How does a small protein grip a surface that is part exposed backbone, part grease and part charge? The site on this thioesterase from Spirochaetia sets a β-strand beside helices and loops, and any polar group that a binder covers there gives up its water and needs something in return.

Here is the target: MSAQEKNKLSRIPLRRLAYRIEQKVAWSDLDAFAHVNHTRYPVYFENARTEFFSEMKVWNTEHIQPTGPVVHELSVQFRSQVRFPATLEVTIGITALGSRKFEMICTMWNENDCVCTAHGEFLWIHFERGLPVRLPAELVDALKPYQVVEK

And here is the starting minibinder, 92 residues long: MSAEAMLDAIAFFMAMMIRNDSRVPSIPFSVLVEAEHDPEEGTYNIKLTFGVYPEEEVLRRARRAAEGLGLSPEGGEYIMRRYREILAKMQQ

The two are predicted to dock like this:
């Protein structure tokens, strides 16, 4: 696959998506030049999708579950730097729903500036068996309203 | 942002993905990395793929990722060293 083809296939719309949370930048998130350390952006994506699953009541973090999501692919695009202080809006949308996997995209905003985008592909895994299993019906129902509409 | 800073970010991302898989102890997961600097958009792009891969392939991909950032392929060895250091600290 050419670099041009990869760019076309991995492009993420630079707009706010349907699920949105705030992420306050902590002082401890900064590098020596007072910009958000690049290592923090995948954590911000993780925070947002964890909150999403918790709010949708499709994953109970209070007890070990026999099945759950495992990240198979993660892509991150760093676009611009963020200075302290800042509060980012982290937005998530669903781009694919399969039988045993789903995909998310994420856009992160400092006011009107899209500072980072991300894509994740997740498998639903039975943890003890180490095998993919079907997405729970409750999860699929929760994900459908957040599917990204093209255009 | 600098290409060298991306090597550290890559190592951290790899460690973070592996740490999340303690829930599936029966599978010896590893992580492949791709990275590039996109001069048209002025962005740095990192892609991680989680699976079961030979260690030599993981290193080969890390070396190519360093080259995709415009650095020498020895940046791959740097990525792997930092990844192991970060992962060890996460497990303390």
């Amino acid at each position: 696959m050419s670099a041009q083809e990869k760019n076309k296939l991995s492009r993420i719309p630079l707009r706010r998506l349907a699920y949105r949370i705030e992420q306050k930048v902590a002082w401890s998130d900064l590098d020596a030049f007072a910009h958000v350390n690049h290592t923090r952006y995948p954590v911000y994506f993780e925070n947002a999708r964890t909150e999403f699953f918790s709010e949708m009541k499709v994953w109970n973090t209070e007890h070990i579950q026999p099945t759950g999501p495992v990240v198979h692919e993660l892509s991150v695009q760093f676009r611009s730097q963020v200075r302290f202080p800042a509060t980012l809006e982290v937005t998530i949308g669903i781009t694919a729903l399969g039988s045993r996997k789903f995909e998310m995209i994420c856009t992160m905003w400092n006011e009107n500036d899209c500072v980072c985008t991300a894509h994740g592909e997740f498998l639903w895994i039975h943890f003890e068996r180490g095998l993919p299993v079907r997405l729970p019906a409750e999860l699929v129902d929760a994900l459908k309203p957040y599917q990204v509409v093209e255009k | 942002m600098s290409a060298e800073a991306m090597l550290d970010a890559i190592a951290f991302f790899m460690a973070m993905m592996i740490r999340n898989d303690s829930r599936v102890p029966s599978i010896p997961f590893s992580v492949l990395v791709e990275a590039e600097h996109d001069p048209e958009e002025g962005t740095y792009n990192i892609k991680l793929t989680f699976g079961v891969y030979p260690e030599e392939e993981v290193l080969r991909r890390a070396r190519r990722a360093a080259e995709g950032l415009g650095l020498s392929p020895e940046g791959g060895e740097y990525i792997m060293r930092r990844y192991r250091e970060i992962l060890a600290k996460m497990q303390q």

Every structure and binding effect below is computed, and none is measured. Each variant is compared with the parent sequence, meaning the best design so far.

## E41->F/I46->K

Would the E41->F/I46->K variant bind the target better or worse than the parent sequence? Far worse, by prediction. In the parent, binder E41 forms a salt bridge with target R79, while binder I46 pairs its backbone with target V76 and rests against target F78. The variant cannot be placed reliably, so its contacts are unknown. Losing the bridge or putting a charge beside an aromatic ring could each be responsible.

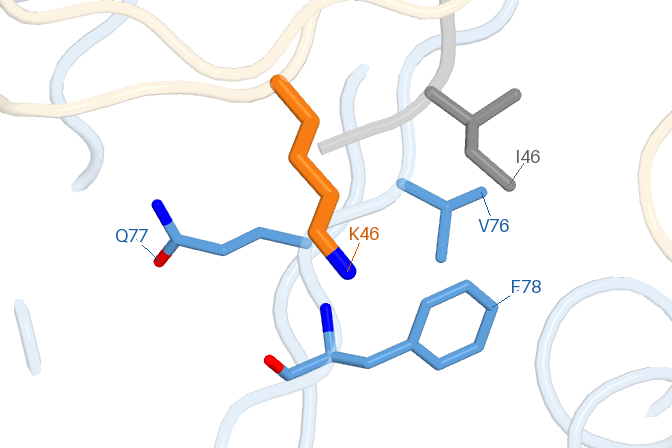
I46->K laid onto the parent's pose, with the old side chain gray, the new one orange and target V76, Q77 and F78 blue. Dashes in these pictures mark polar contacts in a single prediction; the text goes by what most predictions agree on, which may be fewer bonds.

## R19->K/T49->K

What's the effect of R19->K/T49->K on binding? Neutral, as modelled. Neither residue at binder position 19 has a lasting partner here. Binder K49 lies against target E73 as threonine does, without forming a salt bridge, and the bridge from binder E41 to target R79 disappears.

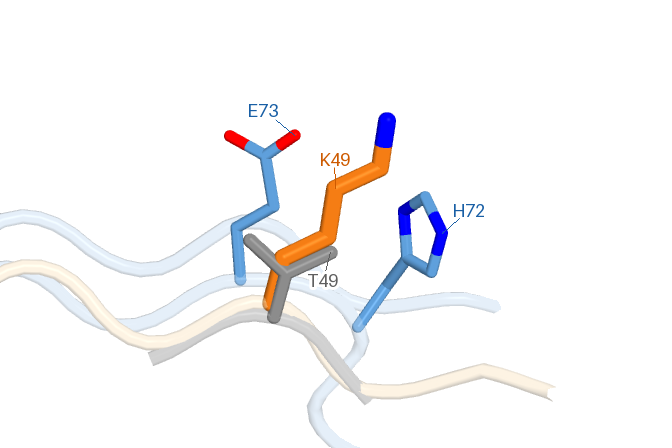
T49->K beside target H72 and E73.

## D8->S/N45->Y

Is D8->S/N45->Y a neutral change as far as binding goes? Yes, it is predicted to be. Binder position 8 has no steady contact either way. At binder position 45, tyrosine trades a hydrogen bond to target Q77 for packing against target M1, L9 and S75. That may offset contacts lost elsewhere with target F78 and G130.

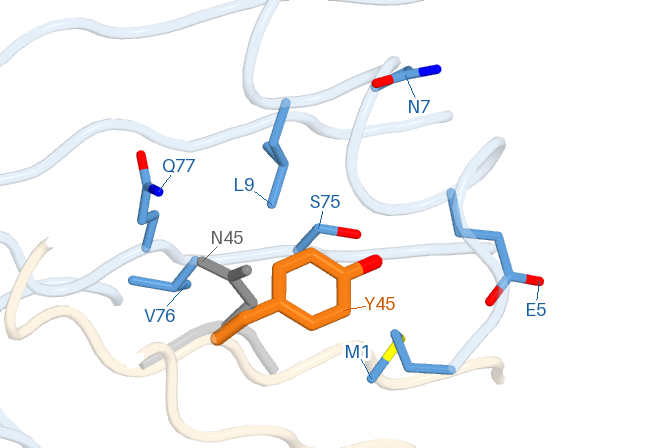
N45->Y among target M1, L9, S75 and Q77.

## I27->L

Does I27->L make this a weaker binder? No, predicted binding is unchanged. The binder's loop isoleucine touches target G130, and leucine lets that contact go, which suggests that it contributes little.

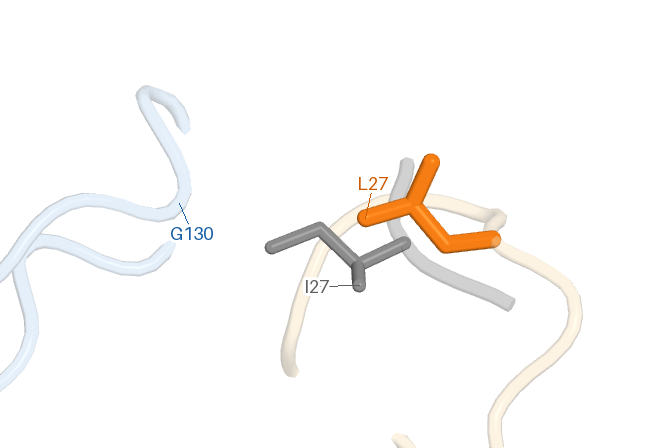
I27->L near target G130.

## M1->I

Is M1->I a gain, a loss or neutral for binding? Neutral, by computation. The binder's first residue keeps its contact with target H38 but no longer reaches target F78. Binder E36 and K47 pick up target K6 and M1, respectively, perhaps compensating.

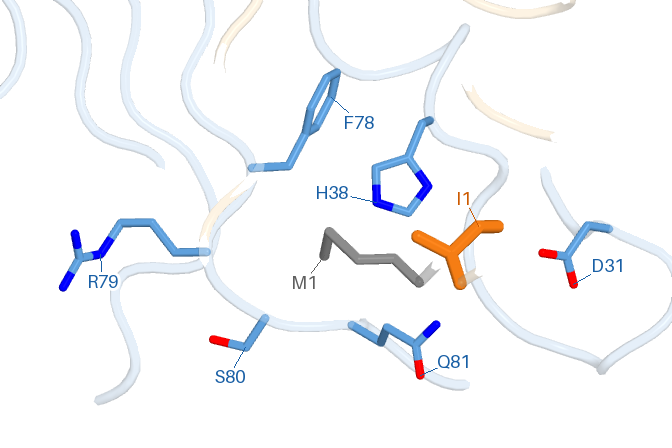
M1->I with target H38, F78 and Q81.

## F12->I

True or false: would F12->I outperform the parent sequence? False, the two are expected to tie. Both side chains reach from the binder's helix to target T39, so this contact does not seem to need an aromatic ring.

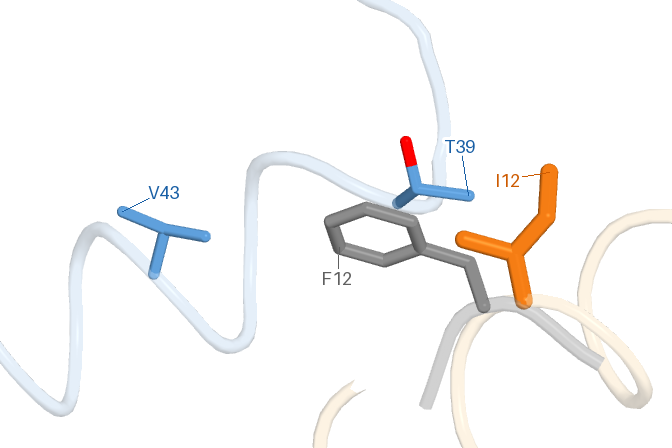
F12->I beside target T39 and V43.

## F13->L/T49->S

Would F13->L/T49->S bind better or worse than the parent sequence? Better, in the prediction, and it becomes the new parent. Binder F13 touches target H38, T39, P42 and F78, whereas leucine keeps only P42. Binder S49 merely grazes target H72 and E73, where threonine sits against E73.

Meanwhile, binder M1 gains target Q81, and binder E36 gains target K6. Smaller side chains may let the binder settle differently, but the contacts do not clearly explain the gain, and neither mutation can take sole credit.

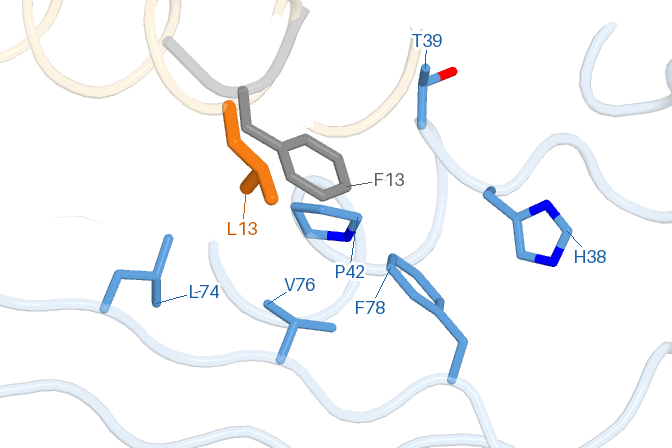
F13->L among target H38, T39, P42 and F78.

## R19->T/E36->P/S49->G

What does R19->T/E36->P/S49->G do to binding? The predicted effect is strongly negative. In the current parent, binder R19 bridges to target E46, binder E36 lies against target M1 and K6, and binder S49 brushes the target strand. The variant has no dependable placement. Proline removes a backbone hydrogen-bond donor and glycine adds flexibility, so both binder strands may suffer, on top of the loss of arginine's charge.

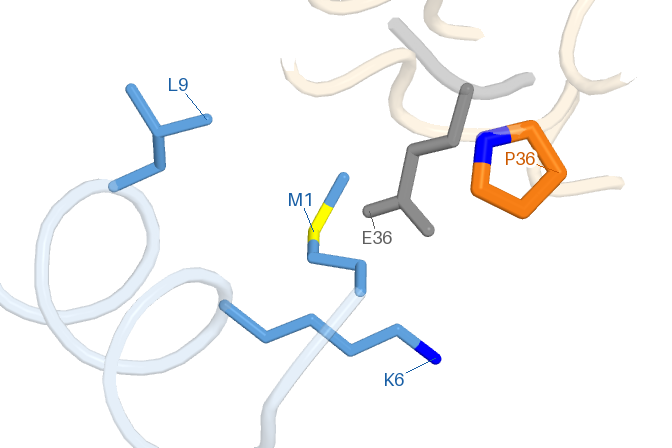
E36->P with target M1, K6 and L9.

## F12->V/N45->Y/S49->M

Is F12->V/N45->Y/S49->M a neutral change? Yes, as modelled. Binder V12 keeps target T39 but loses V43, binder Y45 adds target M1 and a hydrogen bond to target Q77, and binder M49 settles against target E73. Elsewhere, binder M1 slips off target F78 and Q81, so gains and losses may cancel.

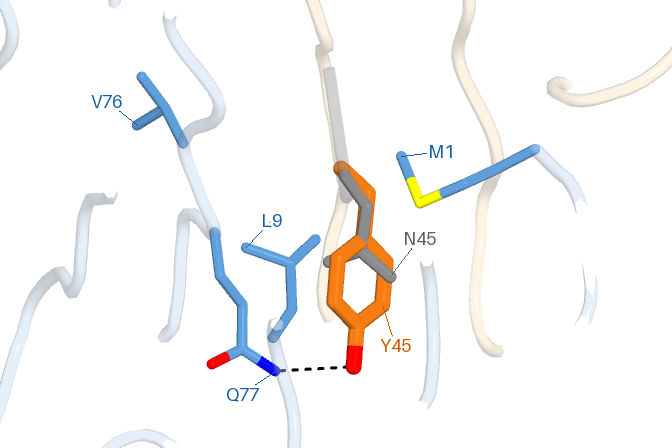
N45->Y beside target M1, L9 and Q77.

## D21->L

Does D21->L weaken binding? No, it is predicted to stay about the same. The binder's aspartate only skims target V70, while leucine packs against it. That is a sensible nonpolar pairing, but a backbone hydrogen bond from binder F50 to target H72 is lost, possibly evening things out.

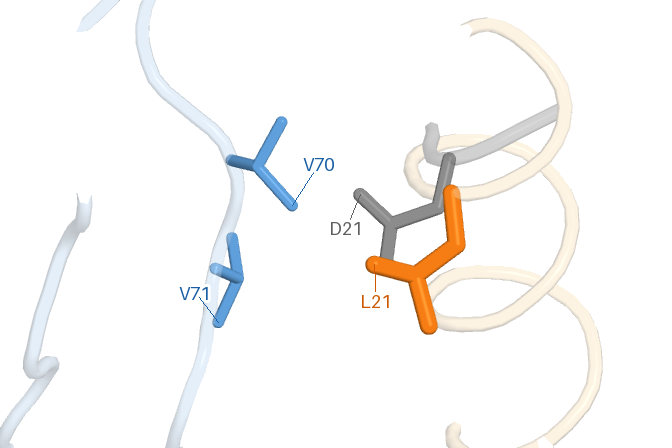
D21->L next to target V70 and V71.

## M6->D/V24->E/E41->M

Should M6->D/V24->E/E41->M be called a gain, a loss or neutral? A predicted loss. Binder M6 covers target H38 and F78, and binder V24 brushes target I125, F127 and G130. Neither acidic replacement holds a contact, and binder M41 only grazes target Q77 and R79.

Binder M1 also leaves target F78. Carboxylates prefer water to nonpolar surfaces, so uncovering this ring is a plausible cause, though the three mutations cannot be separated.

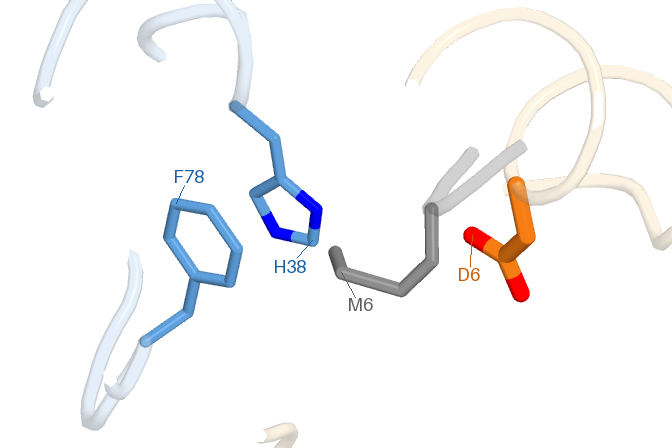
M6->D beside target H38 and F78.

## I46->S

Is it true that I46->S would outperform the parent sequence? No, the prediction is a tie. Serine loses the packing against target F78, but keeps the backbone pairing with target V76 and adds a hydrogen bond to that residue's backbone. Strand pairing may matter more here than side-chain bulk. The earlier I46->K variant therefore probably suffers from more than a missing isoleucine.

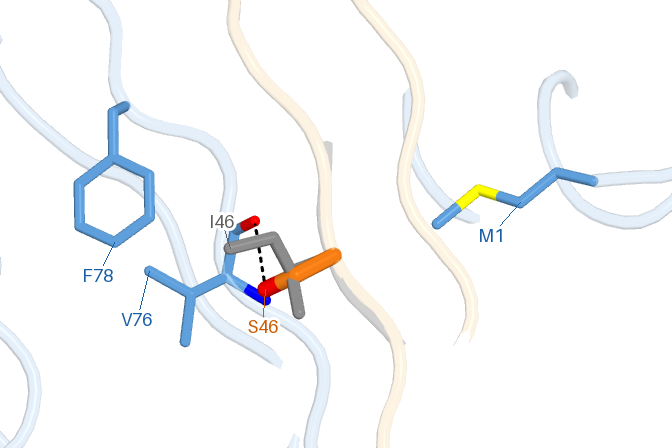
I46->S with target M1, V76 and F78.

## M1->F/L13->F/D21->L

Would M1->F/L13->F/D21->L bind better or worse? Worse, according to the prediction. Yet contacts grow: binder F1 adds target R79, binder F13 regains target H38, T39 and F78, and binder L21 meets target V70.

D21->L is neutral alone, which points toward the phenylalanines or the combination. Both reach target H38 and F78 and may crowd that patch, in keeping with the earlier gain in a variant that replaces binder F13.

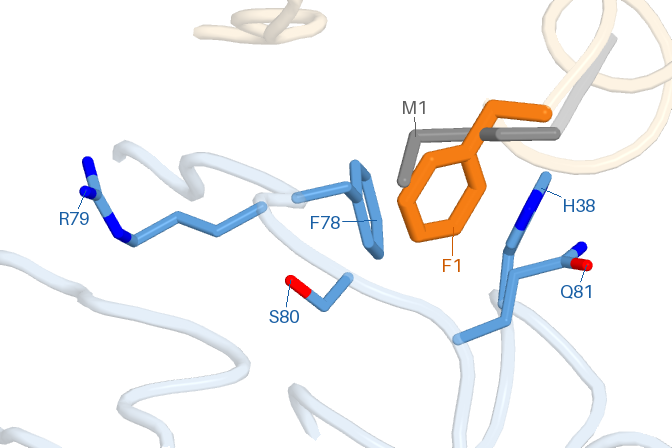
M1->F among target H38, F78, R79, S80 and Q81.

## F29->W

How does F29->W affect binding? Neutral, by prediction. Neither ring in this binder loop makes steady contact with the target, so the extra surface presumably has nothing to grip.

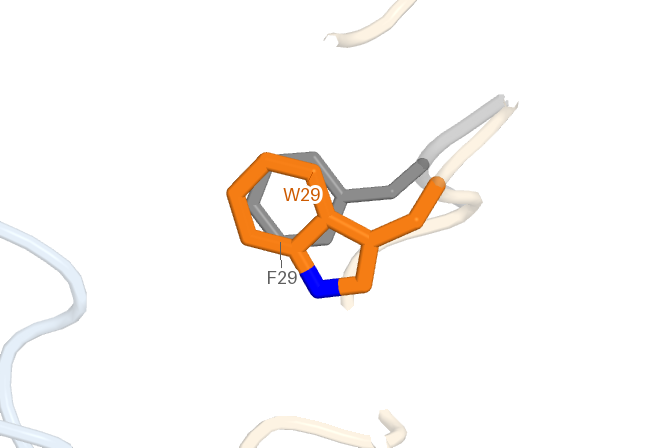
F29->W, with no target residue close enough to draw.

## V24->Y/I46->L

Is V24->Y/I46->L neutral for binding? Yes, it is expected to be. Binder L46 preserves the pairing with target V76 and the packing against target F78. Binder Y24 makes fuller contact than valine, spreading over target V70, I125, F127 and G130. The contacts don't explain why that brings no benefit.

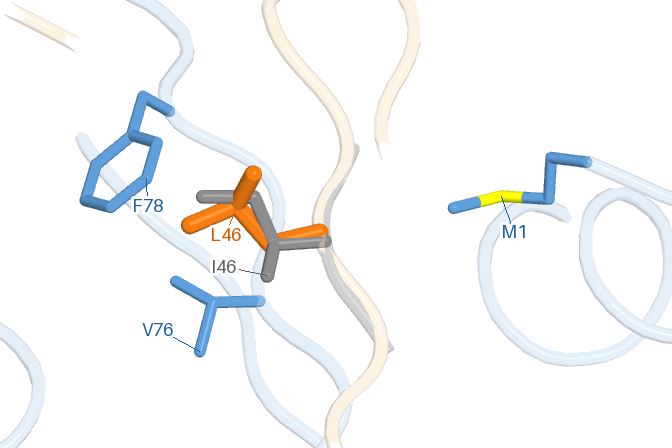
I46->L beside target M1, V76 and F78.

## E36->L

Does E36->L make this a weaker binder? No, a stronger one by prediction, and the mutation is carried forward. Both side chains lie against target M1 and K6, but leucine may better suit the methionine and the hydrocarbon stem of the lysine.

Binder E41 now forms a salt bridge with target K6, and binder D21 hydrogen-bonds to the backbone of target V71. The benefit may thus depend partly on how other residues rearrange.

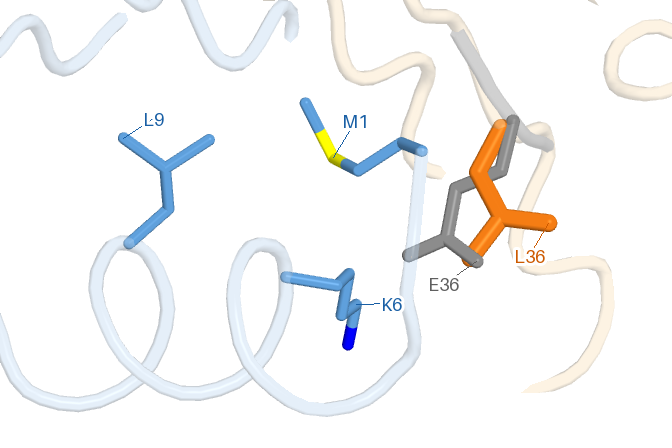
E36->L with target M1, K6 and L9.

## L13->M/D21->A/F50->L

Does L13->M/D21->A/F50->L count as a gain, a loss or neutral? A computed gain, making this the new parent sequence. Binder M13 keeps target P42 and extends to target L74 and V76, a reach that suits a flexible, unbranched side chain. Binder A21 gives up target V71 and only brushes V70. Binder L50 also leaves target V70, but restores a backbone hydrogen bond to target H72.

Binder A9 now meets target F78, and binder M16 meets target P42 and V43. The helix may be seating more closely, though credit belongs to the set.

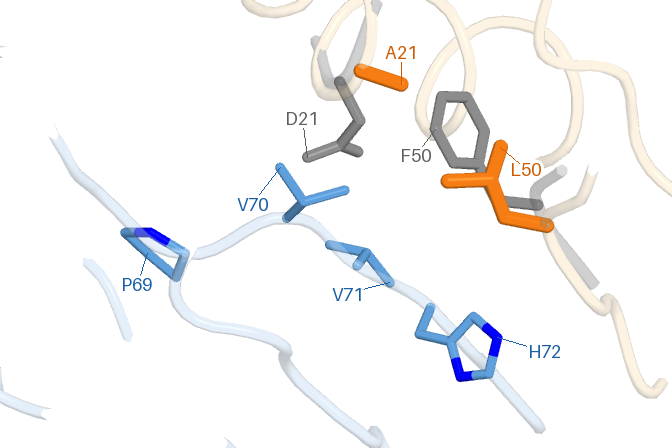
F50->L and D21->A near target P69, V70, V71 and H72.

## F12->L/L36->E/S49->R

True or false: would F12->L/L36->E/S49->R beat the parent sequence? False, they are predicted to tie. Binder L12 keeps target T39 but loses V43. Binder E36 and R49 form salt bridges with target K6 and E73, respectively. However, binder D38 and E41 lose their bridges to target K6, with E41 turning to target R79.

Charges largely swap partners. The new pairings may make up for losing binder L36, so glutamate is not always a liability there.

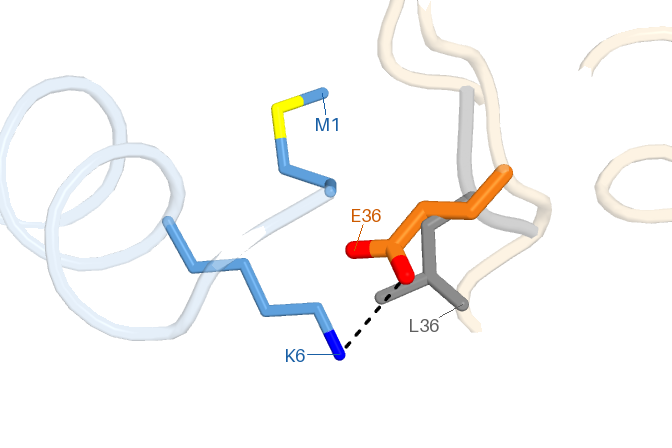
L36->E beside target M1 and K6.

## What the predictions favor

The best design carries F13->M/D21->A/E36->L/T49->S/F50->L relative to the start. It ranks far above the start in predicted binding, and its interface is modelled with confidence.

Its sequence is: MSAEAMLDAIAFMMAMMIRNASRVPSIPFSVLVEALHDPEEGTYNIKLSLGVYPEEEVLRRARRAAEGLGLSPEGGEYIMRRYREILAKMQQ

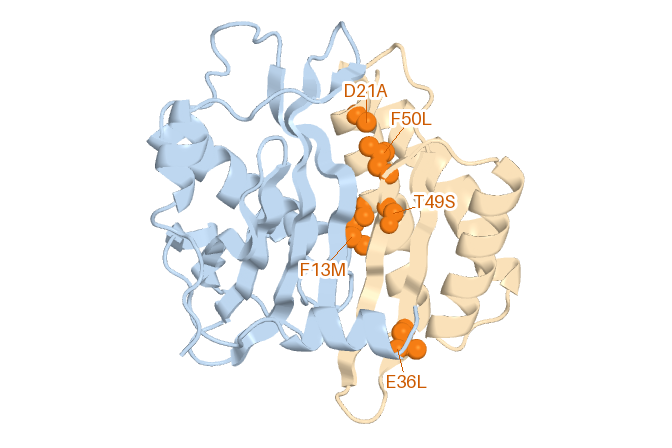
The final complex, with the target pale blue, the binder pale orange and side chains that differ from the start as orange spheres.

The predictions favor a binder that extends the target's sheet. Binder Y44, I46, L48 and L50 pair their backbones with target F78, V76, L74 and H72. Side chains along this strand have some freedom: position 46 accepts leucine or serine, and positions 45 and 49 take quite different residues in variants that tie.

Beside the strand, they favor nonpolar side chains of moderate bulk. Binder M1, M6 and A9 cover target H38 and F78, while binder M13, M16 and M17 span target P42, V43, V71, L74 and V76. Binder position 12 accepts several hydrophobic residues against target T39. The best design also combines a small A21 with L50 near target V70.

At the target's N-terminus, the favored arrangement puts binder L36 against target M1 and K6, with acidic binder D38 and E41 meeting the lysine's charge. Binder R19 and K47 supply positive partners for target E46 and E5.

The warnings come from combined mutations, so they are less certain. The predictions disfavor charges at binder positions 6 and 46 beside target F78, phenylalanines together at positions 1 and 13, and proline or glycine in the strands. Extra contact alone is no assurance of a gain: the favored design keeps its strand paired and fits flexible, nonpolar side chains around it.